Researcher: The site on this UspA domain-containing protein from seed plants combines an exposed strand edge with greasy helix surfaces and charged residues at the rim. An 89-residue minibinder has to satisfy backbone hydrogen bonds and cover that grease without stranding a charge.

The target sequence is: MENEEHRWKEINLPTPFGKNKEPELERETGERRRGRDILVAVDHGAKSKHAFDWAIVHLCRMADTLHLVHVVSKSNFDVICGIRLSSDSNDEVLVEATQSLMEKLAVEAYEVAMVQTEARILEGDVGKAICREAARIKPAALVIGTRGRGIIRSVLQGSVGEYCFHNCISPVVIVPPKESGDQSVI

The starting binder is: MKLLFSYTAEDPDDFDFEELKDKLIEVIEEDIEESEDDRKYRRYMFQIIDLDTGEEKLIIFIESTEEDALDLLEDVVENIGFKLYLYRV

Folding the sequences together gives this model.
């Protein structure tokens, strides 16, 4: 096991759905029912957005907890976590964009699936960081998107997909974009 | 990678997932029993192709997470016609 220092930042979610969620499924069944942990790797790209959208529509259930993870470089991590102070306007944009990404997705997840979210920023190699987080959380599913072009080929050609394909012990759901990259006329 | 099983459900309204689930469990258990080392885990993959859109999804799992993977499969194929391939990776 690699002993990389765990580096993360928990993004505080808006109060209306972080504090007030109750496990209504317990009341409906008369039994205690525990939700699952679902892990989704997110970034600013459309491919991860499609995977996220698919997960909240088709996979998440009300009692589940949705874990959002975004992996960044060391220098960006330090800026986002406030470890390095900077007056650079590009750093301000980076902080705002990262925070906005997680807040937007958390709101969408609650509106669509009524799930609580926990957002984390990770530092390092994307595939390794995601698999390590999955090993820690032990989710029922890790959801990742691909570029398309035949989903198996896309996994083997992408560094994140290939790494998770071979190394993740949690179930991995690979979701392609809907469009052109996964066309096969061959 | 070795193809172990394939299945097609053209009409989601005539589809019984529990029958498919039981068959998948049987196929995976038989593959595990054929292993000379029962303590090694094996990695499996579902490839699911939506028959209307052509969209693919993959579910990769190890034998100890088979139950979670089957639950995910049920969610993936809900209300669609699909082709399923099961591989040992």
């Amino acid at each position: 096991m690699e002993n990389e220092e765990h580096r993360w930042k928990e993004i505080n979610l808006p109060t209306p759905f972080g504090k007030n969620k109750e496990p209504e499924l317990e009341r409906e069944t008369g039994e205690r029912r525990r939700g699952r942990d679902i892990l989704v790797a997110v970034d600013h790209g459309a491919k991860s957005k499609h995977a996220f959208d698919w997960a909240i529509v088709h996979l998440c259930r009300m009692a589940d907890t949705l874990h959002l993870v975004h992996v960044v470089s060391k220098s960006n991590f330090d800026v986002i976590c406030g470890i390095r102070l900077s007056s650079d306007s590009n750093d301000e944009v980076l902080v705002e964009a990262t925070q906005s990404l997680m807040e937007k997705l958390a709101v969408e997840a609650y509106e669509v699936a009524m799930v609580q979210t926990e957002a984390r920023i990770l530092e390092g190699d994307v595939g390794k960081a995601i698999c390590r987080e999955a090993a820690r959380i032990k989710p029922a599913a890790l959801v990742i998107g691909t570029r398309g072009r035949g989903i198996i080929r896309s996994v083997l050609q992408g560094s994140v997909g290939e790494y998770c394909f071979h190394n993740c012990i949690s179930p991995v759901v690979i979701v392609p974009p809907k469009e052109s990259g996964d066309q096969s006329v061959i | 990678m070795k193809l172990l099983f394939s299945y097609t459900a053209e009409d989601p309204d005539d589809f019984d997932f529990e029958e498919l689930k039981d068959k998948l469990i049987e196929v995976i258990e038989e593959d595990i029993e054929e292993s000379e080392d029962d303590r090694k885990y094996r990695r499996y993959m579902f490839q699911i192709i939506d028959l209307d859109t052509g969209e693919e999804k993959l579910i990769i799992f190890i034998e100890s997470t088979e139950e979670d993977a089957l639950d995910l499969l049920e969610d993936v194929v809900e209300n669609i016609g699909f082709k399923l391939y099961l591989y040992r990776v």

Modeller: All structures and binding effects here are computed predictions, not experimental findings. Each mutant is compared with the reference, the best design so far. Mutations are always in the binder.

Researcher: F61, on the binder's third strand, rests against target P171. Does F61V hurt binding?

Modeller: Yes, predicted binding is far weaker, and the mutant has no reliable placement. Valine suits strands, but may be too small to fill the ring's space.

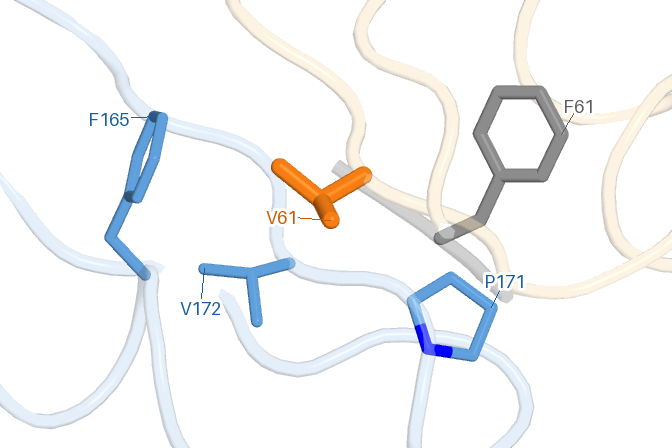
F61V overlaid on the reference pose near target F165, P171 and V172, with the old side chain gray, the new one orange and target residues blue. These views use one predicted model apiece and draw its polar contacts as dashes; some don't hold up in repeat predictions, and the text doesn't count them.

Researcher: D75, in the binder's second helix, forms salt bridges with target R36 and R61 and contacts L59. What consequence does D75R have?

Modeller: Binding is predicted to become much weaker. No dependable complex emerges, plausibly because a long, positive side chain now faces the target's arginines.

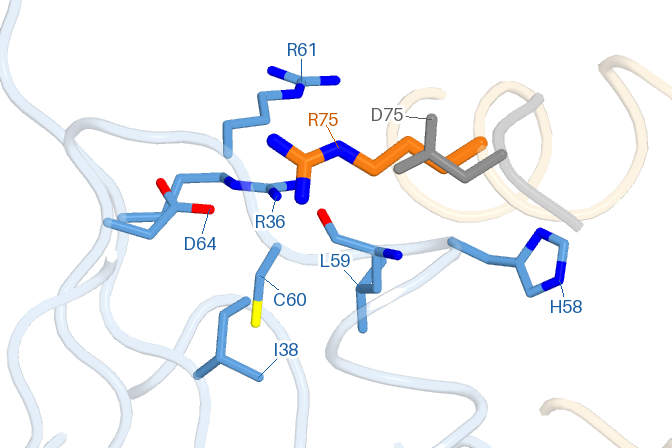
D75R overlaid on the reference pose near target R36, H58, L59 and R61.

Researcher: L72, in the same helix, nestles against target L59, A141 and P171. How would L72F change the interaction?

Modeller: It is expected to weaken it greatly. Phenylalanine keeps only P171 and the binder shifts, costing contacts from its R43, I60 and T65. The rigid ring probably fits this hollow less well than leucine.

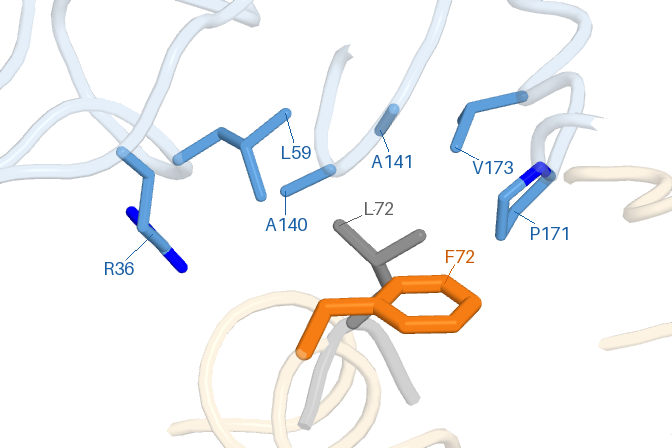
L72F among target L59, A140, A141, P171 and V173.

Researcher: Does L72A, which shortens that leucine, hurt binding?

Modeller: Yes, severely, in the prediction. Alanine only grazes target L59 and V173. Binder D68 gains contact with A140 and P171, but binder I60 loses its packing with V172. Together, the mutants suggest a hollow suited to leucine's size and shape.

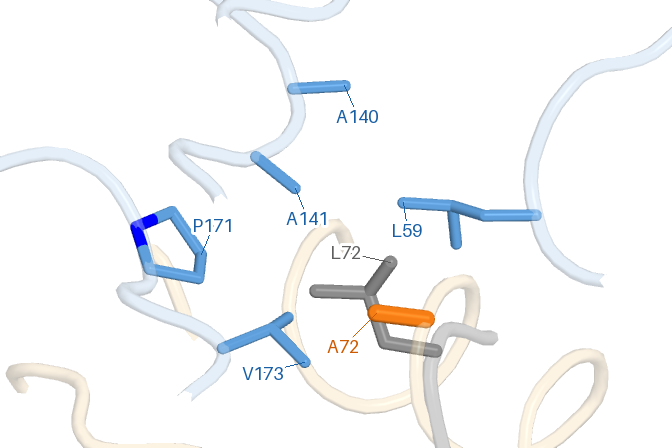
L72A beside target L59, A141, P171 and V173.

Researcher: D68, earlier in that helix, just brushes target A140 and P171. What does D68S do to binding?

Modeller: Computed binding becomes far weaker, with no trustworthy arrangement of the chains. Such faint contacts don't explain so large a loss.

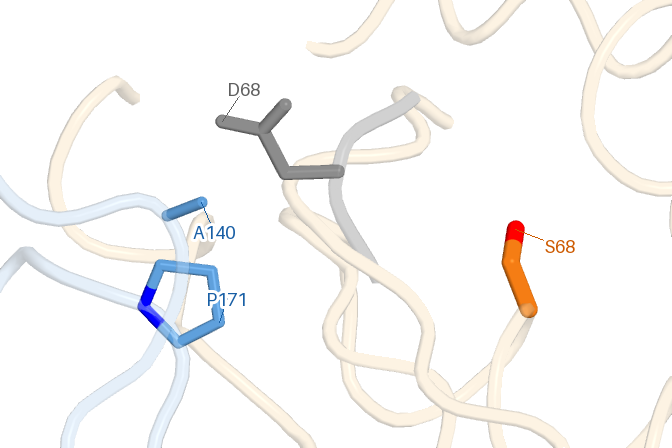
D68S overlaid on the reference pose near target A140 and P171.

Researcher: L58, on the third strand, lies against target I151, I152 and I174, and pairs its backbone with I174. How would L58A change things?

Modeller: It likely wouldn't change predicted binding. Alanine makes only glancing contacts, but the binder shifts: its I59 takes over the I174 backbone bond and meets I151, while its K57 trades W54 and V175 for H58. That rearrangement may compensate. L58 stays in the reference.

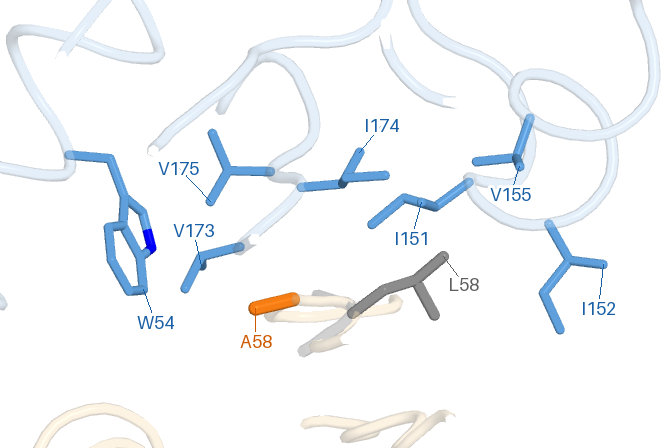
L58A near target W54, I151, I152, V173, I174 and V175.

Researcher: Does L58K, at that same isoleucine cluster, hurt binding?

Modeller: Yes, the predicted loss is large, and the binder finds no convincing position. Since alanine is tolerated, the likely trouble is placing a charge among hydrocarbons, more than losing leucine's bulk.

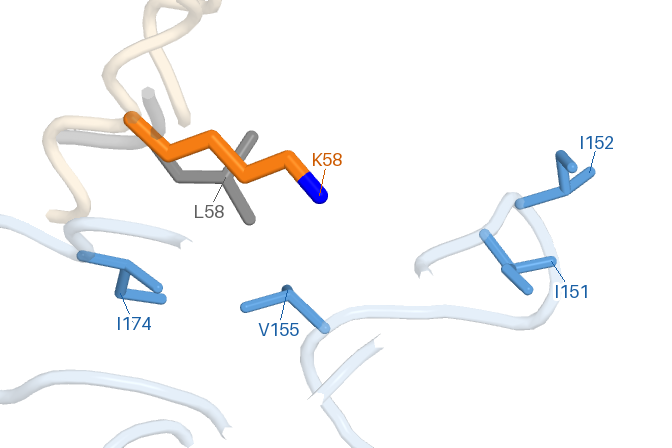
L58K beside target I151, I152, V155 and I174.

Researcher: Back at F61, against target P171, what consequence does F61W have?

Modeller: Modelled binding becomes much weaker. Tryptophan makes no consistent target contact, and neighbouring binder I60 loses its packing with V172. With smaller and larger replacements both costly, phenylalanine may fit a space that positions this strand.

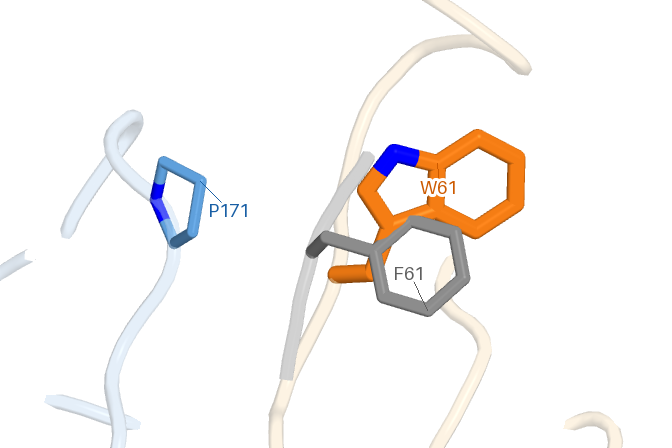
F61W beside target P171.

Researcher: E56, also on the third strand, leans on target I151. How would E56V alter the interaction?

Modeller: It would weaken it sharply, according to the prediction, which leaves the docking uncertain. Valine might seem a natural partner for isoleucine, but it may lack the reach or polar tip that glutamate offers.

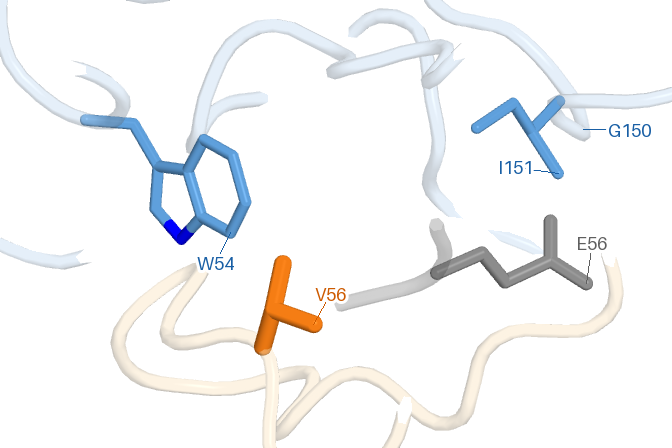
E56V overlaid on the reference pose near target W54, G150 and I151.

Researcher: Binder I59, on that strand, only skims target V172 and V173. Does I59F hurt binding?

Modeller: Yes, predicted binding drops steeply. The ring does settle against V173, binder M1 and Y87 reach I152, and binder L58 reaches V155, but binder I62 loses I169. The contacts don't clearly explain the drop, and added packing is no guarantee of improvement.

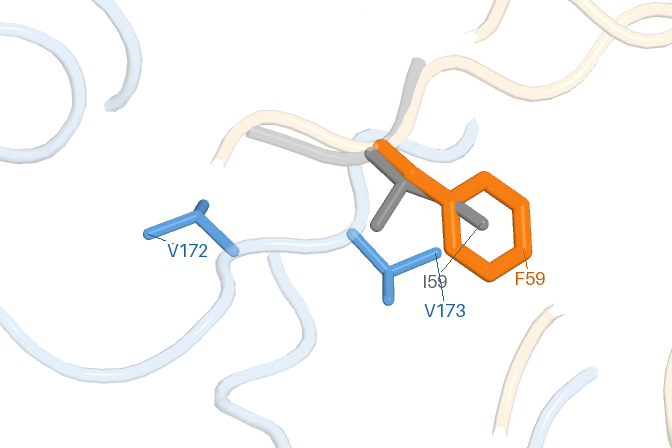
I59F beside target V172 and V173.

Researcher: Returning to D68 and its light touch on target A140 and P171, what follows from D68K?

Modeller: Binding is expected to become far weaker, without a well-defined complex. Serine and lysine both remove a negative charge near the start of a helix, where it is often stabilizing. That could matter, though it remains an inference.

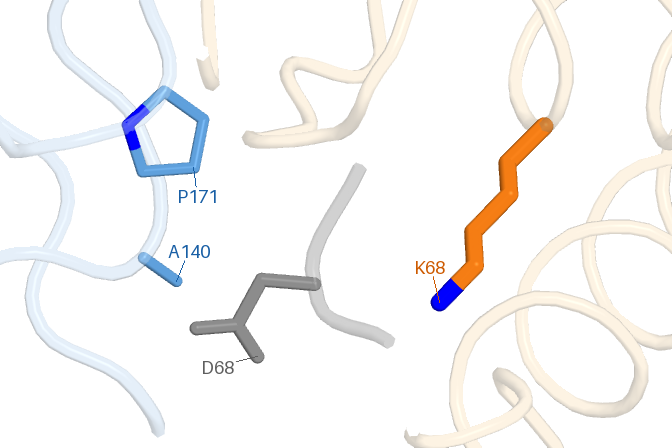
D68K overlaid on the reference pose near target A140 and P171.

Researcher: E55, on the third strand, has marginal contact with target K178. How would E55P affect the interaction?

Modeller: It is predicted to weaken it greatly, and no placement is credible. Proline lacks a backbone NH and restricts the chain's geometry, so it probably distorts the strand that pairs with the target.

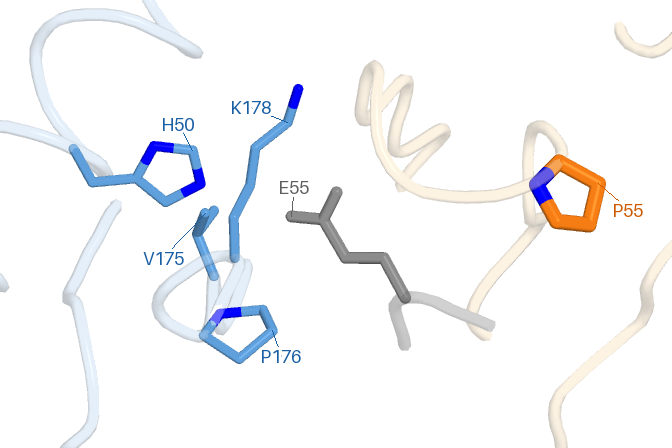
E55P overlaid on the reference pose near target H50, V175, P176 and K178.

Researcher: A69, in the second helix, scarcely reaches target P171. Does A69Y hurt binding?

Modeller: Yes, computed binding is much weaker, and the model cannot seat the binder with confidence. Tyrosine may crowd the binder's own fold, but the contacts offer no clear explanation.

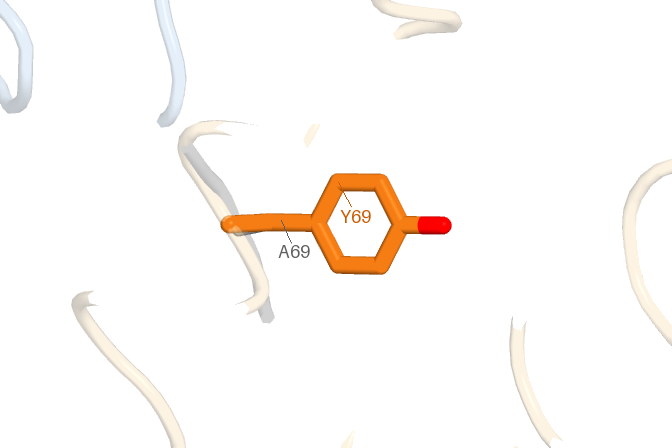
A69Y, with no target residue close enough to be drawn.

Researcher: Back to D75, with its salt bridges to target R36 and R61 and its contact with L59. What consequence does D75S have?

Modeller: Predicted binding becomes stronger, and this mutant becomes the reference. Serine gives up the salt bridges and sits lightly against target H58 and L59. Perhaps those bridges don't repay the cost of stripping water from a carboxylate beside leucine. A small neutral group would avoid both that cost and the repulsion suspected for arginine.

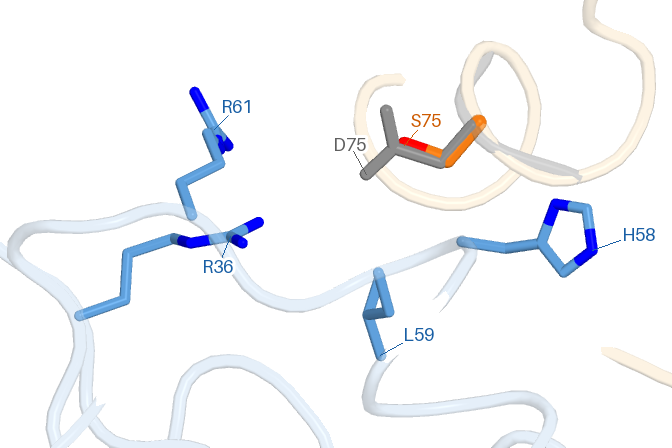
D75S near target R36, H58, L59 and R61.

Researcher: With S75 just brushing target H58 and L59, how would S75T change the interaction?

Modeller: It would strengthen it in the model, so T75 is carried forward. Threonine makes fuller contact with H58 and L59, and binder E55 gains contact with P176. The extra methyl probably fills space while keeping the position compact and uncharged.

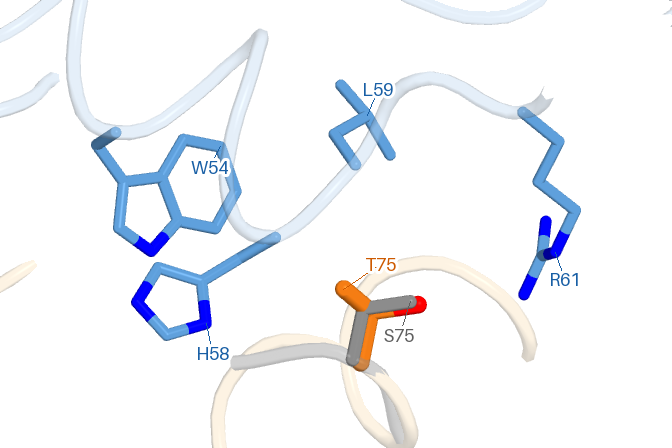
S75T near target W54, H58, L59 and R61.

Researcher: E67, in the second helix, has no lasting target contact. Does E67L hurt binding?

Modeller: Yes, heavily, by prediction. Leucine finds no partner either, yet the binder shifts. Its R43 swaps a backbone bond from H166 to F165, and its L58 gains W54 and V173, while its E55 loses P176 and its K57 loses W54. The effect seems indirect, perhaps from losing another acid near the helix's start.

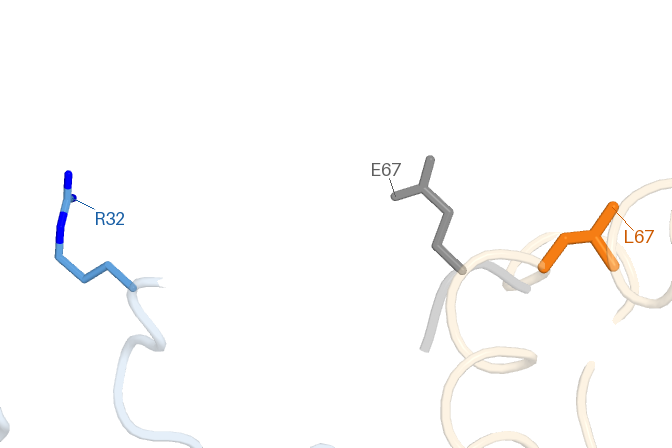
E67L with target R32.

Researcher: Nearby D71 also lacks a regular target partner. What does D71E do to binding?

Modeller: Predicted binding is essentially unchanged, so the reference keeps D71. The longer side chain forms a salt bridge with target R61, and binder R43 gains a bond to the F165 backbone, but binder E56 loses one to the I151 backbone. These may cancel, or an exposed ion pair may simply be worth little.

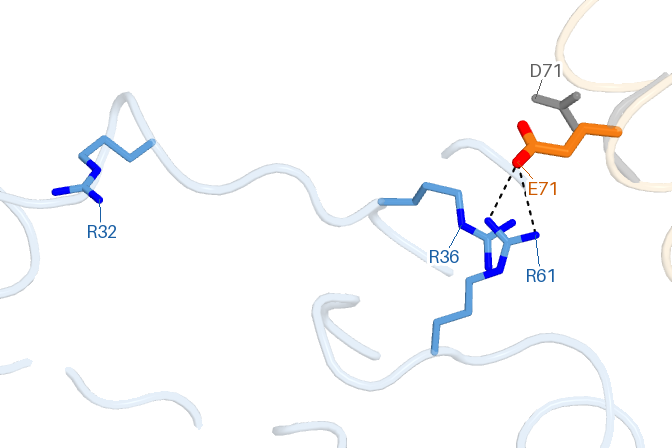
D71E near target R32, R36 and R61.

Researcher: I60, on the third strand, sits against target F165, V172 and I174 and pairs its backbone with V172. How would I60D change the interaction?

Modeller: It is expected to weaken it greatly. Aspartate keeps the backbone bond and F165 contact but loses the packing with V172 and I174. Binder E55 exchanges P176 for a salt bridge with K178, binder R43 bonds to the F165 backbone, and binder E56 loses its I151 bond. A carboxylate in this greasy patch is the likely penalty.

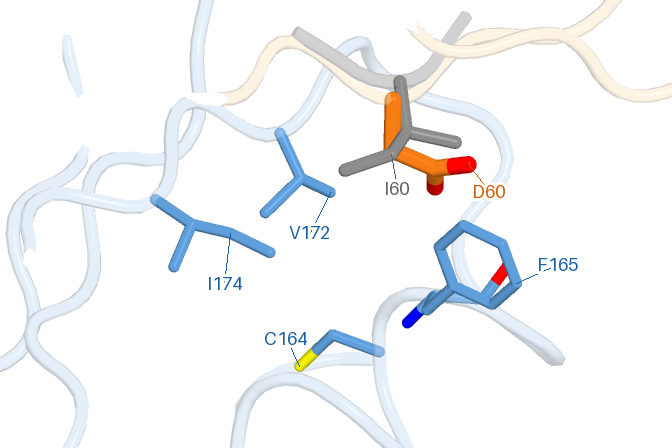
I60D among target C164, F165, V172 and I174.

Researcher: Which design comes out best overall?

Modeller: The one carrying only D75T, reached through serine. Its predicted binding is far better than the start's, and its interface is confidently modelled.

Its sequence is: MKLLFSYTAEDPDDFDFEELKDKLIEVIEEDIEESEDDRKYRRYMFQIIDLDTGEEKLIIFIESTEEDALDLLETVVENIGFKLYLYRV

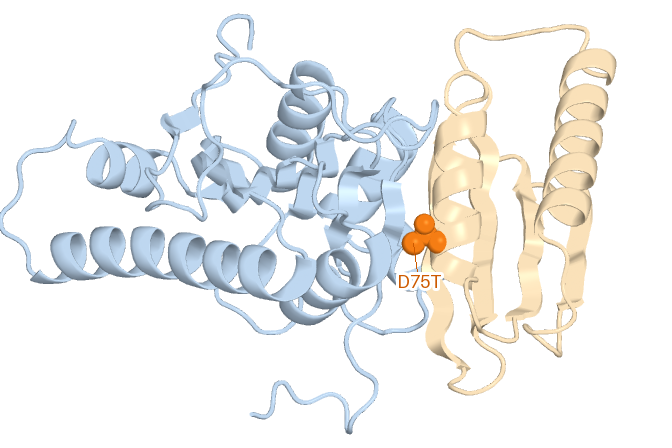
The final complex, with the target pale blue, the binder pale orange and the changed side chain as orange spheres.

Researcher: What does this target want from a binder?

Modeller: The predictions favor a strand that pairs with the target's edge, through binder L58 to I174 and binder I60 to V172. Position 60 suits a hydrophobic side chain against target F165, V172 and I174. Position 58 tolerates alanine, with a rearrangement, but not lysine. Binder E55 and E56 add hydrogen bonds to target H50 and the I151 backbone.

On the binder's helix, the predictions favor leucine at 72, against target L59, A141, P171 and V173, and compact, neutral threonine at 75, against H58 and L59. Binder R43 bonds to the backbone of H166 and C168, M45 covers I152 and F165, and K57 and V76 flank W54, though no mutant tests those positions.

The modelled results argue for keeping binder F61, E67 and D68, despite their limited target contact. They argue against charges in the greasy patch, arginine at 75, proline in the pairing strand and aromatic enlargement at 59, 61, 69 or 72. Salt bridges to the target's rim arginines show no predicted advantage here, while a snug, uncharged fit beside L59 does.